# Mutations of a nanobody against a Photorhabdus tail fiber assembly protein

The target was a tail fiber assembly protein from Photorhabdus.

Target sequence: MDRITMNYYLNIVTGAIHGFDDSQIHLIMDDFRKLTPEEEYNHLHPKPSKEQLIKEADFEKHLLLSNANNYITPLQDAIDLNMATDEEKSLLVALKRYRILLNRIDVSLAPDINWPEKPA

Starting nanobody, numbered sequentially along the chain: DVQLQESGGGSVQAGGSLTLSCTASGLDFKFTSMGWYRQAPGKERELIATILNNGEIFYKDSVQGRFIITRDNTGDNTKSTVTLQMNRLKPEDTAVYYCNTDSFIEKTNTWGQGTRVTVSS

In silico complex, binder last:
């Protein structure tokens, strides 16, 4: 259990947001309005920047490519040796198409990215 | 049927540690990636750590160096236990944590029920 709880207030004159614990209640001035729960949440969890969104998209793109490649390599080997089942052939085609679409993703367009559908 | 069961959630003070565990069955885990996602209040679910079927590990920057994912497959890859050791926890780590399986060969993307983690300041 927390021994210190912070409460957040908006200074309606300056626009600044201030946090006070129970020992600081006397510092709250008449120009301060208590934040709603939603406002408090948004203050404590600011929206990511464009740069952060791009970095997150780049992470996702690399992860998806690495995952797809892990399946593609052994499937390609099976096809190269004429040992692939029909199901394996179909999966390889789908994964290669998926990889092509992933490589075409421009992460600078984050968050407006249309991620290709994972093969079923 | 794929079965996932998360455990290890709870409340800790900032700076503390927790270990999450996920036991999974019902797939061939030789061909399955396992991951941990979290969802903070009012936010979308986000991947924080994953271990691919070949053992390659990815961490989101916000947890890199603090969280450690490990996986142990047993029963000739019919069962998998995935662990997330969370160290130096911060209030922003407060979320419901979900275990996830993903496989192109098994054609599955399955989620657990989640385990709640609360980090107090």
């Amino acid at each position: 259990m927390d021994r210190i709880t912070m409460n957040y207030y908006l200074n309606i004159v300056t626009g600044a947001i201030h946090g006070f614990d129970d020992s600081q209640i006397h510092l709250i001035m008449d120009d301060f309005r208590k934040l709603t729960p939603e406002e408090e949440y948004n203050h404590l969890h600011p929206k990511p920047s464009k740069e952060q969104l791009i970095k997150e998209a780049d992470f996702e793109k690399h992860l998806l490519l690495s995952n797809a490649n892990n399946y593609i390599t052994p499937l390609q080997d099976a096809i190269d040796l004429n040992m692939a089942t029909d199901e394996e052939k179909s999966l390889l085609v789908a994964l290669k198409r998926y990889r092509i679409l992933l490589n075409r993703i421009d992460v600078s367009l984050a968050p407006d990215i249309n991620w290709p559908e994972k093969p079923a | 049927d794929v079965q996932l069961q998360e455990s290890g959630g709870g409340s800790v003070q900032a700076g503390g540690s927790l270990t999450l565990s996920c036991t999974a069955s019902g797939l061939d885990f030789k061909f399955t990636s396992m991951g941990w996602y979290r969802q903070a209040p009012g936010k979308e679910r986000e991947l924080i750590a994953t271990i691919l079927n070949n053992g390659e590990i990815f961490y989101k920057d916000s947890v890199q160096g603090r969280f450690i994912i490990t996986r142990d497959n047993t029963g000739d890859n019919t069962k998998s236990t995935v662990t997330l050791q969370m160290n130096r926890l911060k209030p922003e780590d407060t979320a419901v944590y979900y275990c996830n399986t993903d496989s192109f060969i098994e054609k599955t993307n399955t989620w657990g029920q989640g385990t709640r983690v609360t980090v107090s300041s």

All structures and binding effects described here were computed, and none was measured.

## 1. Phe104Trp

Phe104Trp, in the binder's CDR3, left predicted binding essentially unchanged. Phenylalanine had rested against target Asn67, Tyr71, Leu95, Lys118 and Pro119. The larger indole also reached Ala68 and Tyr98, and the residue gained a backbone hydrogen bond to Tyr71. However, binder Ser33 and Asn53 lost their hydrogen bonds to target Asn67 and Asn70, perhaps cancelling the gain. The starting design remained the template.

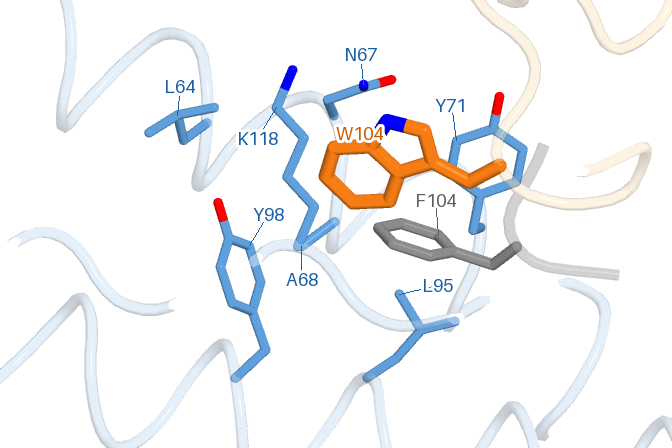
Phe104Trp near target Asn67, Tyr71, Leu95 and Tyr98, with the old side chain gray, the new one orange and target residues blue. In every panel, a dashed line is a polar contact in that particular model; the text goes by what most predictions agree on, which may be fewer bonds.

## 2. Phe31Trp + Leu52Ala

The Phe31Trp + Leu52Ala mutant was a much poorer predicted binder and was discarded. In the template, Phe31 of CDR1 made a backbone hydrogen bond to target Tyr71, while Leu52 of CDR2 lay against target Ser66 and Asn67. The mutant could not be placed reliably. Either the added bulk at 31 or the loss of leucine's packing could have been responsible.

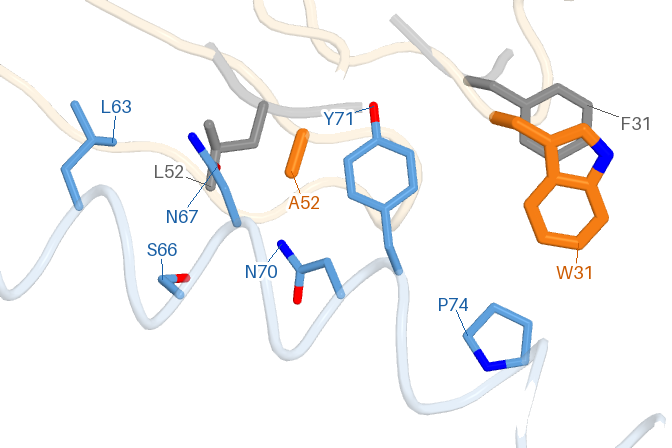
Phe31Trp + Leu52Ala beside target Ser66, Asn67, Tyr71 and Pro74.

## 3. Leu52Tyr + Lys107Tyr

Leu52Tyr + Lys107Tyr was predicted to impair binding severely. No dependable complex emerged to show what became of the contacts of binder Leu52 with target Ser66 and Asn67, or of CDR3 Lys107 with target Ala120. A rigid ring may have fitted badly in leucine's place, although the mutation at 107 could also have been the cause. The template was unchanged.

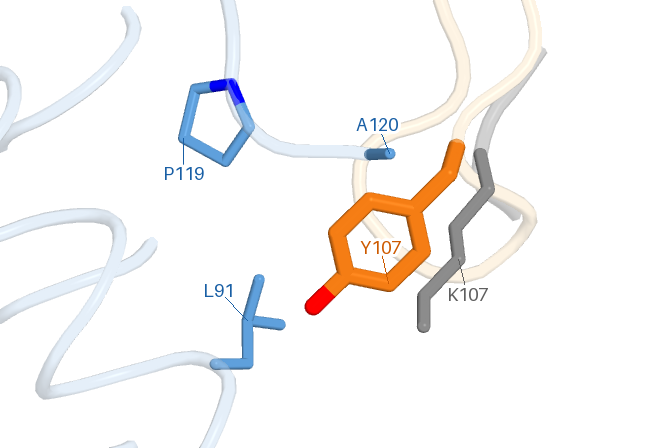
Lys107Tyr near target Leu91, Pro119 and Ala120, with the mutant laid onto the template's pose.

## 4. Ser33Asn

With Ser33Asn in CDR1, the nanobody was predicted to bind more tightly, and this mutant became the template. Both residues hydrogen-bonded to target Asn67, but the longer amide, which can donate and accept, may have met it with better geometry. Elsewhere, binder Asp102 lost its salt bridge to target Lys118, Phe104 left that same lysine, and Lys107 left target Ala120. These contacts therefore appeared dispensable.

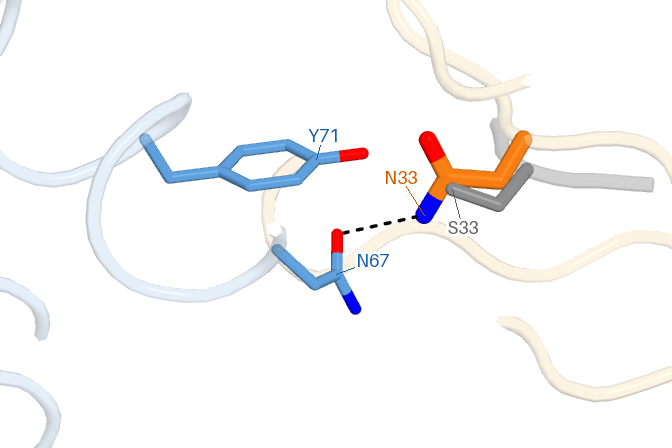
Ser33Asn with target Asn67 and Tyr71.

## 5. Asn33Glu + Asn53Ala

By the model, Asn33Glu + Asn53Ala was far less likely to bind, and neither mutation was kept. Binder Asn33 had hydrogen-bonded to target Asn67, whereas Asn53 in CDR2 only grazed target Asn70 and Tyr71. The mutant's position was unresolved. Placing a longer, charged side chain against a neutral partner was a plausible cause, but the alanine could not be cleared.

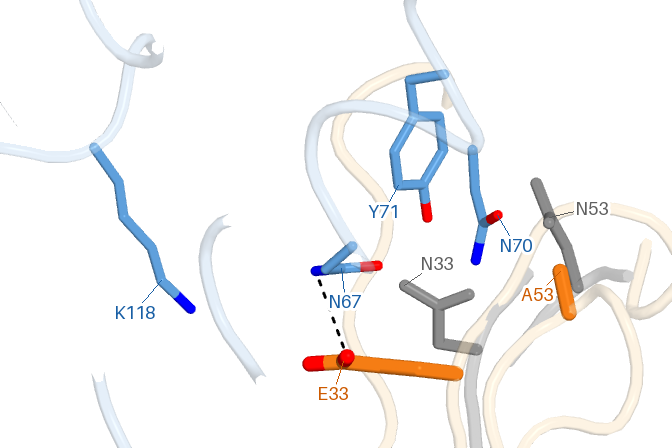
Asn33Glu + Asn53Ala near target Asn67, Asn70, Tyr71 and Lys118.

## 6. Glu56Ser + Phe58Gln

Two CDR2 mutations, Glu56Ser + Phe58Gln, were predicted to diminish binding greatly and were dropped. Binder Glu56 had made only marginal contact with target Ser66 and Asn70, but Phe58 covered a helical patch formed by target Phe59, His62, Leu63 and Ser66. No credible arrangement was found for the mutant. A flexible, polar glutamine probably suited this partly hydrophobic surface poorly, though its effect was not isolated.

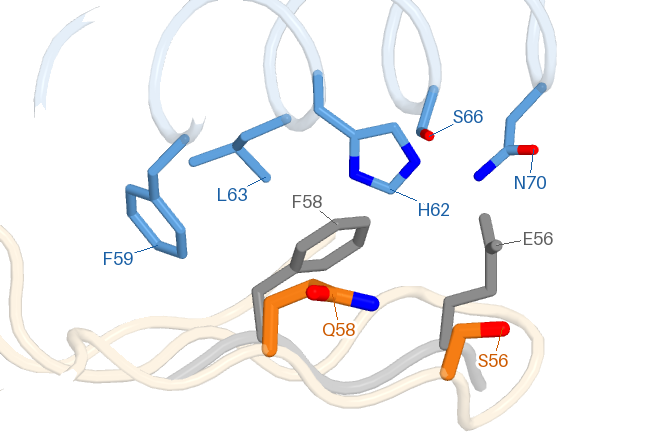
Glu56Ser + Phe58Gln laid onto the template's pose, beside target Phe59, His62, Leu63, Ser66 and Asn70.

## 7. Leu52Gly + Asn54Phe

Leu52Gly + Asn54Phe, also in CDR2, was predicted to bind much more weakly and was set aside. Binder Leu52 had contacted target Leu63, Ser66 and Asn67, and Asn54 had both touched and hydrogen-bonded to target Asn70. Glycine offers no side chain for packing, and a phenyl ring cannot replace an amide's hydrogen bond. Either loss might explain why the complex could not be modelled with confidence.

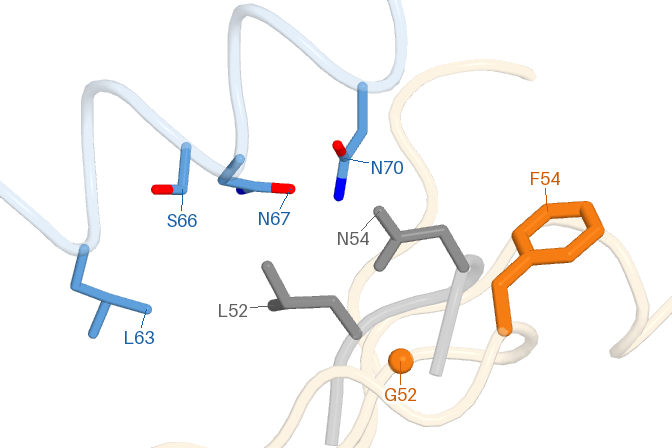
Leu52Gly + Asn54Phe laid onto the template's pose, near target Leu63, Ser66, Asn67 and Asn70.

## 8. Ser103Phe

Ser103Phe in CDR3 produced a far poorer predicted binder, so serine was retained. The serine had brushed target Tyr71, whereas the phenylalanine merely brushed target Lys118, and the whole nanobody shifted. Binder Asn33 gained hydrogen bonds to target Ser66 and Asn70, and binder Thr50 moved from target Leu63 to Phe59. Meanwhile, binder Phe31 and Asn54 lost their hydrogen bonds to target Tyr71 and Asn70. The ring may have been too large for the original arrangement.

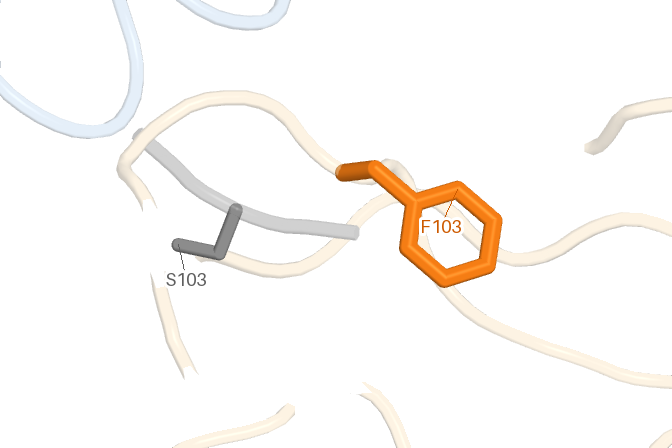
Ser103Phe, with the previous binder laid onto the new pose and no target residue close enough to be drawn.

## 9. Glu56Asn + Phe58Tyr

A large fall in predicted binding followed Glu56Asn + Phe58Tyr, and the template stood. Binder Glu56 had been peripheral to target Ser66 and Asn70, while Phe58 lay closely against target Phe59, His62, Leu63 and Ser66. Tyrosine preserved the ring, yet the mutant had no trustworthy placement, and this pair alone could not show which mutation was responsible.

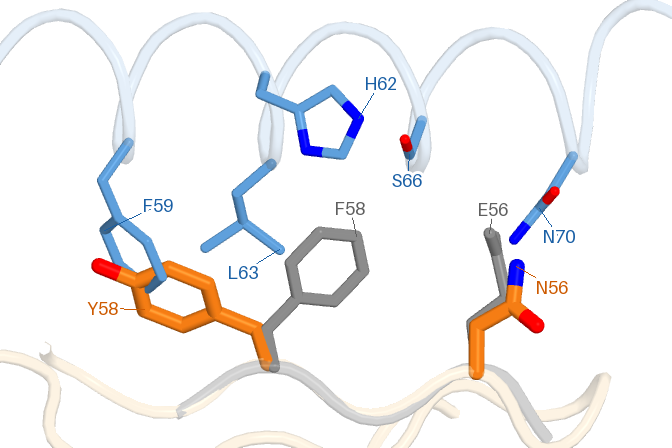
Glu56Asn + Phe58Tyr laid onto the template's pose, near target Phe59, His62, Leu63, Ser66 and Asn70.

## 10. Phe31Tyr + Asn33Ser

The CDR1 mutant Phe31Tyr + Asn33Ser was predicted to bind more weakly and was not adopted. Binder Tyr31 kept the backbone hydrogen bond to target Tyr71, and Ser33 still bonded to target Asn67. Binder Asp102 and Phe104 regained target Lys118, and binder Lys60 again touched target Glu56. The extra contacts did not explain the decline, but it agreed with the earlier preference for asparagine over serine at 33.

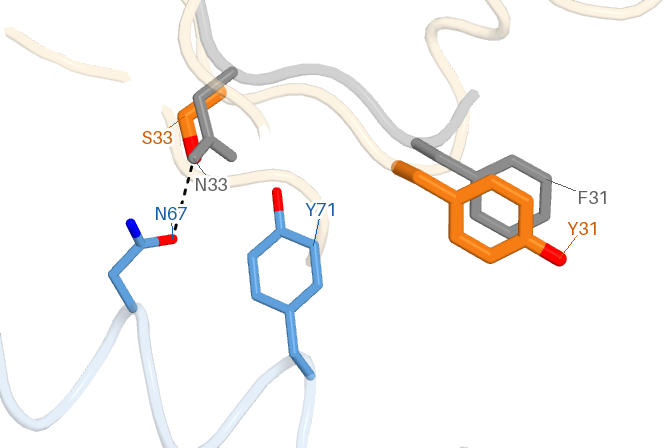
Phe31Tyr + Asn33Ser with target Asn67 and Tyr71.

## 11. Phe58Tyr

Phe58Tyr alone was predicted to impair binding severely and was rejected. Where binder Phe58 had fitted against target Phe59, His62, Leu63 and Ser66, tyrosine gave no reliable complex. The added hydroxyl may have clashed or been buried without a partner. This mutation was thus sufficient to account for the result of mutant 9.

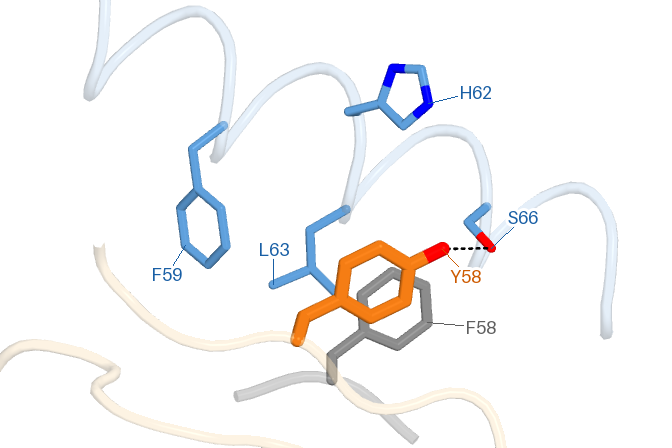
Phe58Tyr beside target Phe59, His62, Leu63 and Ser66.

## 12. Asn54Gln + Phe104Trp

Asn54Gln + Phe104Trp was predicted to improve binding and became the new template. Binder Gln54 still touched target Asn70 but lacked asparagine's hydrogen bond, and binder Glu56 now bonded to Asn70. Phe104 had contacted target Tyr71, Leu91, Leu95 and Pro119. Tryptophan gave up Leu91, added Asn67, Ala68, Tyr98 and Lys118, and made a backbone hydrogen bond to Tyr71. Framework Lys60 also met target Phe59.

Broader packing may have helped, but Phe104Trp had been neutral in the starting design, so the gain could not be assigned to it alone.

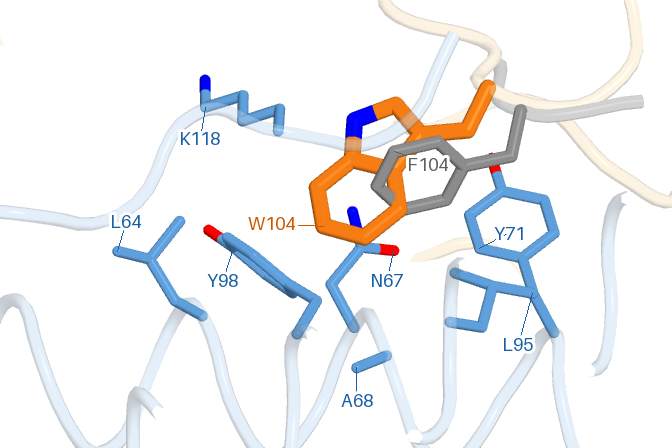
Phe104Trp among target Asn67, Ala68, Tyr71, Leu95, Tyr98 and Lys118.

## 13. Asn53Phe + Gln54Thr

Asn53Phe + Gln54Thr was predicted to boost binding greatly, and both mutations entered the template. Binder Asn53 had only skimmed the target, whereas phenylalanine lay against target Asn70 and Tyr71. Thr54 kept the packing on Asn70 and restored a hydrogen bond to it. An aromatic face beside a short polar side chain plausibly suited these adjacent target residues, although the two contributions were not separated.

In CDR3, Ser103 gained a hydrogen bond to target Tyr71. Binder Trp104 exchanged target Ala68 for Leu91, and its backbone bond to Tyr71 for a hydrogen bond to the backbone of target Pro119. Binder Leu52 lost contact with target Asn67.

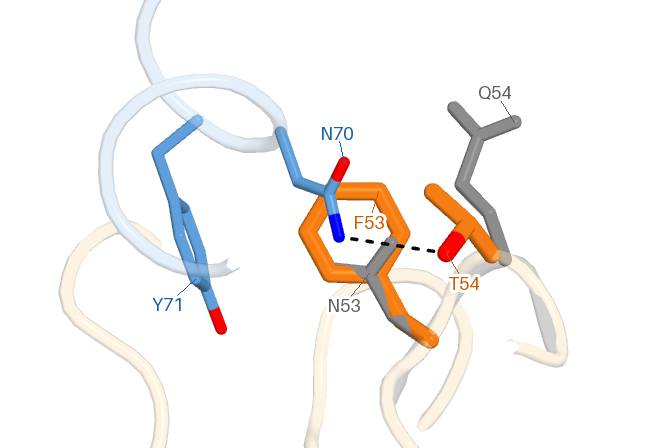
Asn53Phe + Gln54Thr with target Asn70 and Tyr71, the previous binder laid onto the new pose.

## 14. Thr32Ile + Phe53Leu

The model made Thr32Ile + Phe53Leu much less likely to bind, and the template was kept. Binder residue 32, in CDR1, scarcely reached target Tyr71 in either form. Leu53 still contacted target Asn70 and Tyr71, but binder Thr54 lost its hydrogen bond to Asn70. A flat ring may have supported this arrangement better than a branched chain, or isoleucine may have disturbed CDR1.

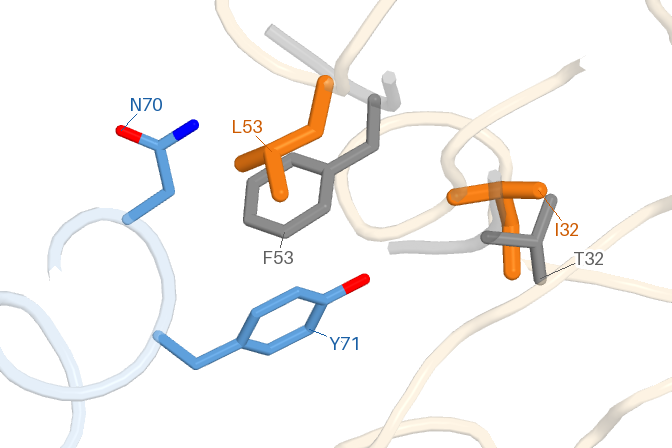
Thr32Ile + Phe53Leu near target Asn70 and Tyr71.

## 15. Phe31Tyr + Glu56Gln

Phe31Tyr + Glu56Gln was predicted to bind about as well as the template and did not replace it. Like phenylalanine, binder Tyr31 made a backbone hydrogen bond to target Tyr71 and rested on target Pro74. Binder Gln56 formed a hydrogen bond to target Ser66, which glutamate had only approached, without evident benefit.

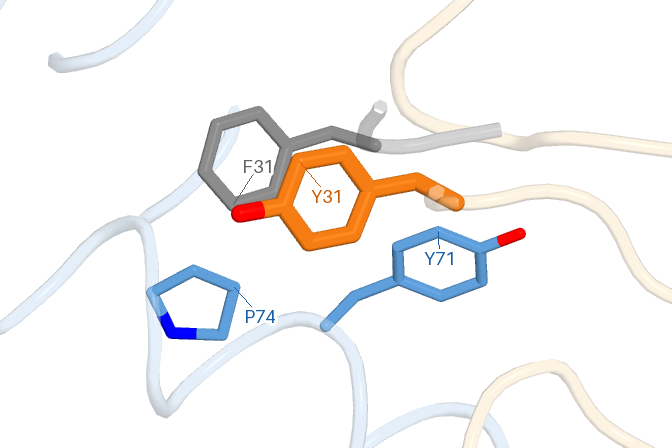
Phe31Tyr beside target Tyr71 and Pro74.

## The final design and the target's preferences

Mutant 13 was the best design, a far better predicted binder than the starting nanobody, with a confidently modelled interface. It carried Ser33Asn + Asn53Phe + Asn54Thr + Phe104Trp.

Final sequence: DVQLQESGGGSVQAGGSLTLSCTASGLDFKFTNMGWYRQAPGKERELIATILFTGEIFYKDSVQGRFIITRDNTGDNTKSTVTLQMNRLKPEDTAVYYCNTDSWIEKTNTWGQGTRVTVSS

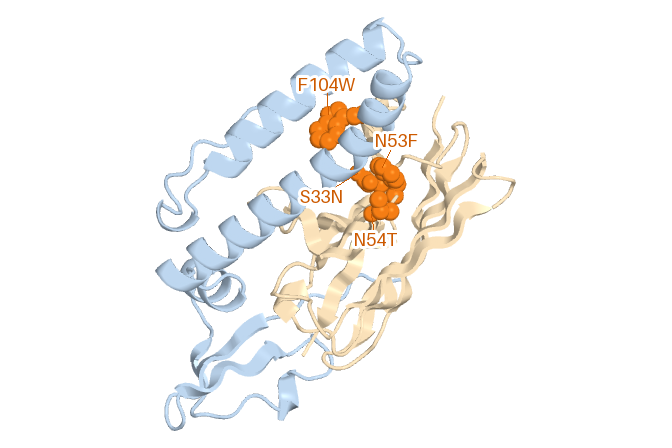
The final complex, with the target pale blue, the binder pale orange and side chains that differ from the start as orange spheres.

The predictions favored hydrophobic cover for the target helix around Phe59 and Leu63, supplied by binder Phe58 and Leu52 with support from Leu47 and Thr50. Further along, they favored a neutral amide at binder 33 facing target Asn67, and binder Phe53 with Thr54 against target Asn70 and Tyr71. In CDR3, the preferred design had a small polar residue at 103 and a large aromatic at 104, reaching target Tyr71, Leu91, Leu95, Tyr98 and Pro119. Binder Asp61 and Lys107 formed salt bridges with target Lys55 and Glu87, though their value was not isolated. Binder positions 31 and 56 tolerated a pair of conservative changes.

The clearest things to avoid were tyrosine at binder 58 and a bulky ring at 103. Replacing Leu52, putting glutamate at 33, glutamine at 58 or leucine at 53 was also disfavored, but only in double mutants. Additional contacts did not by themselves guarantee better predicted binding.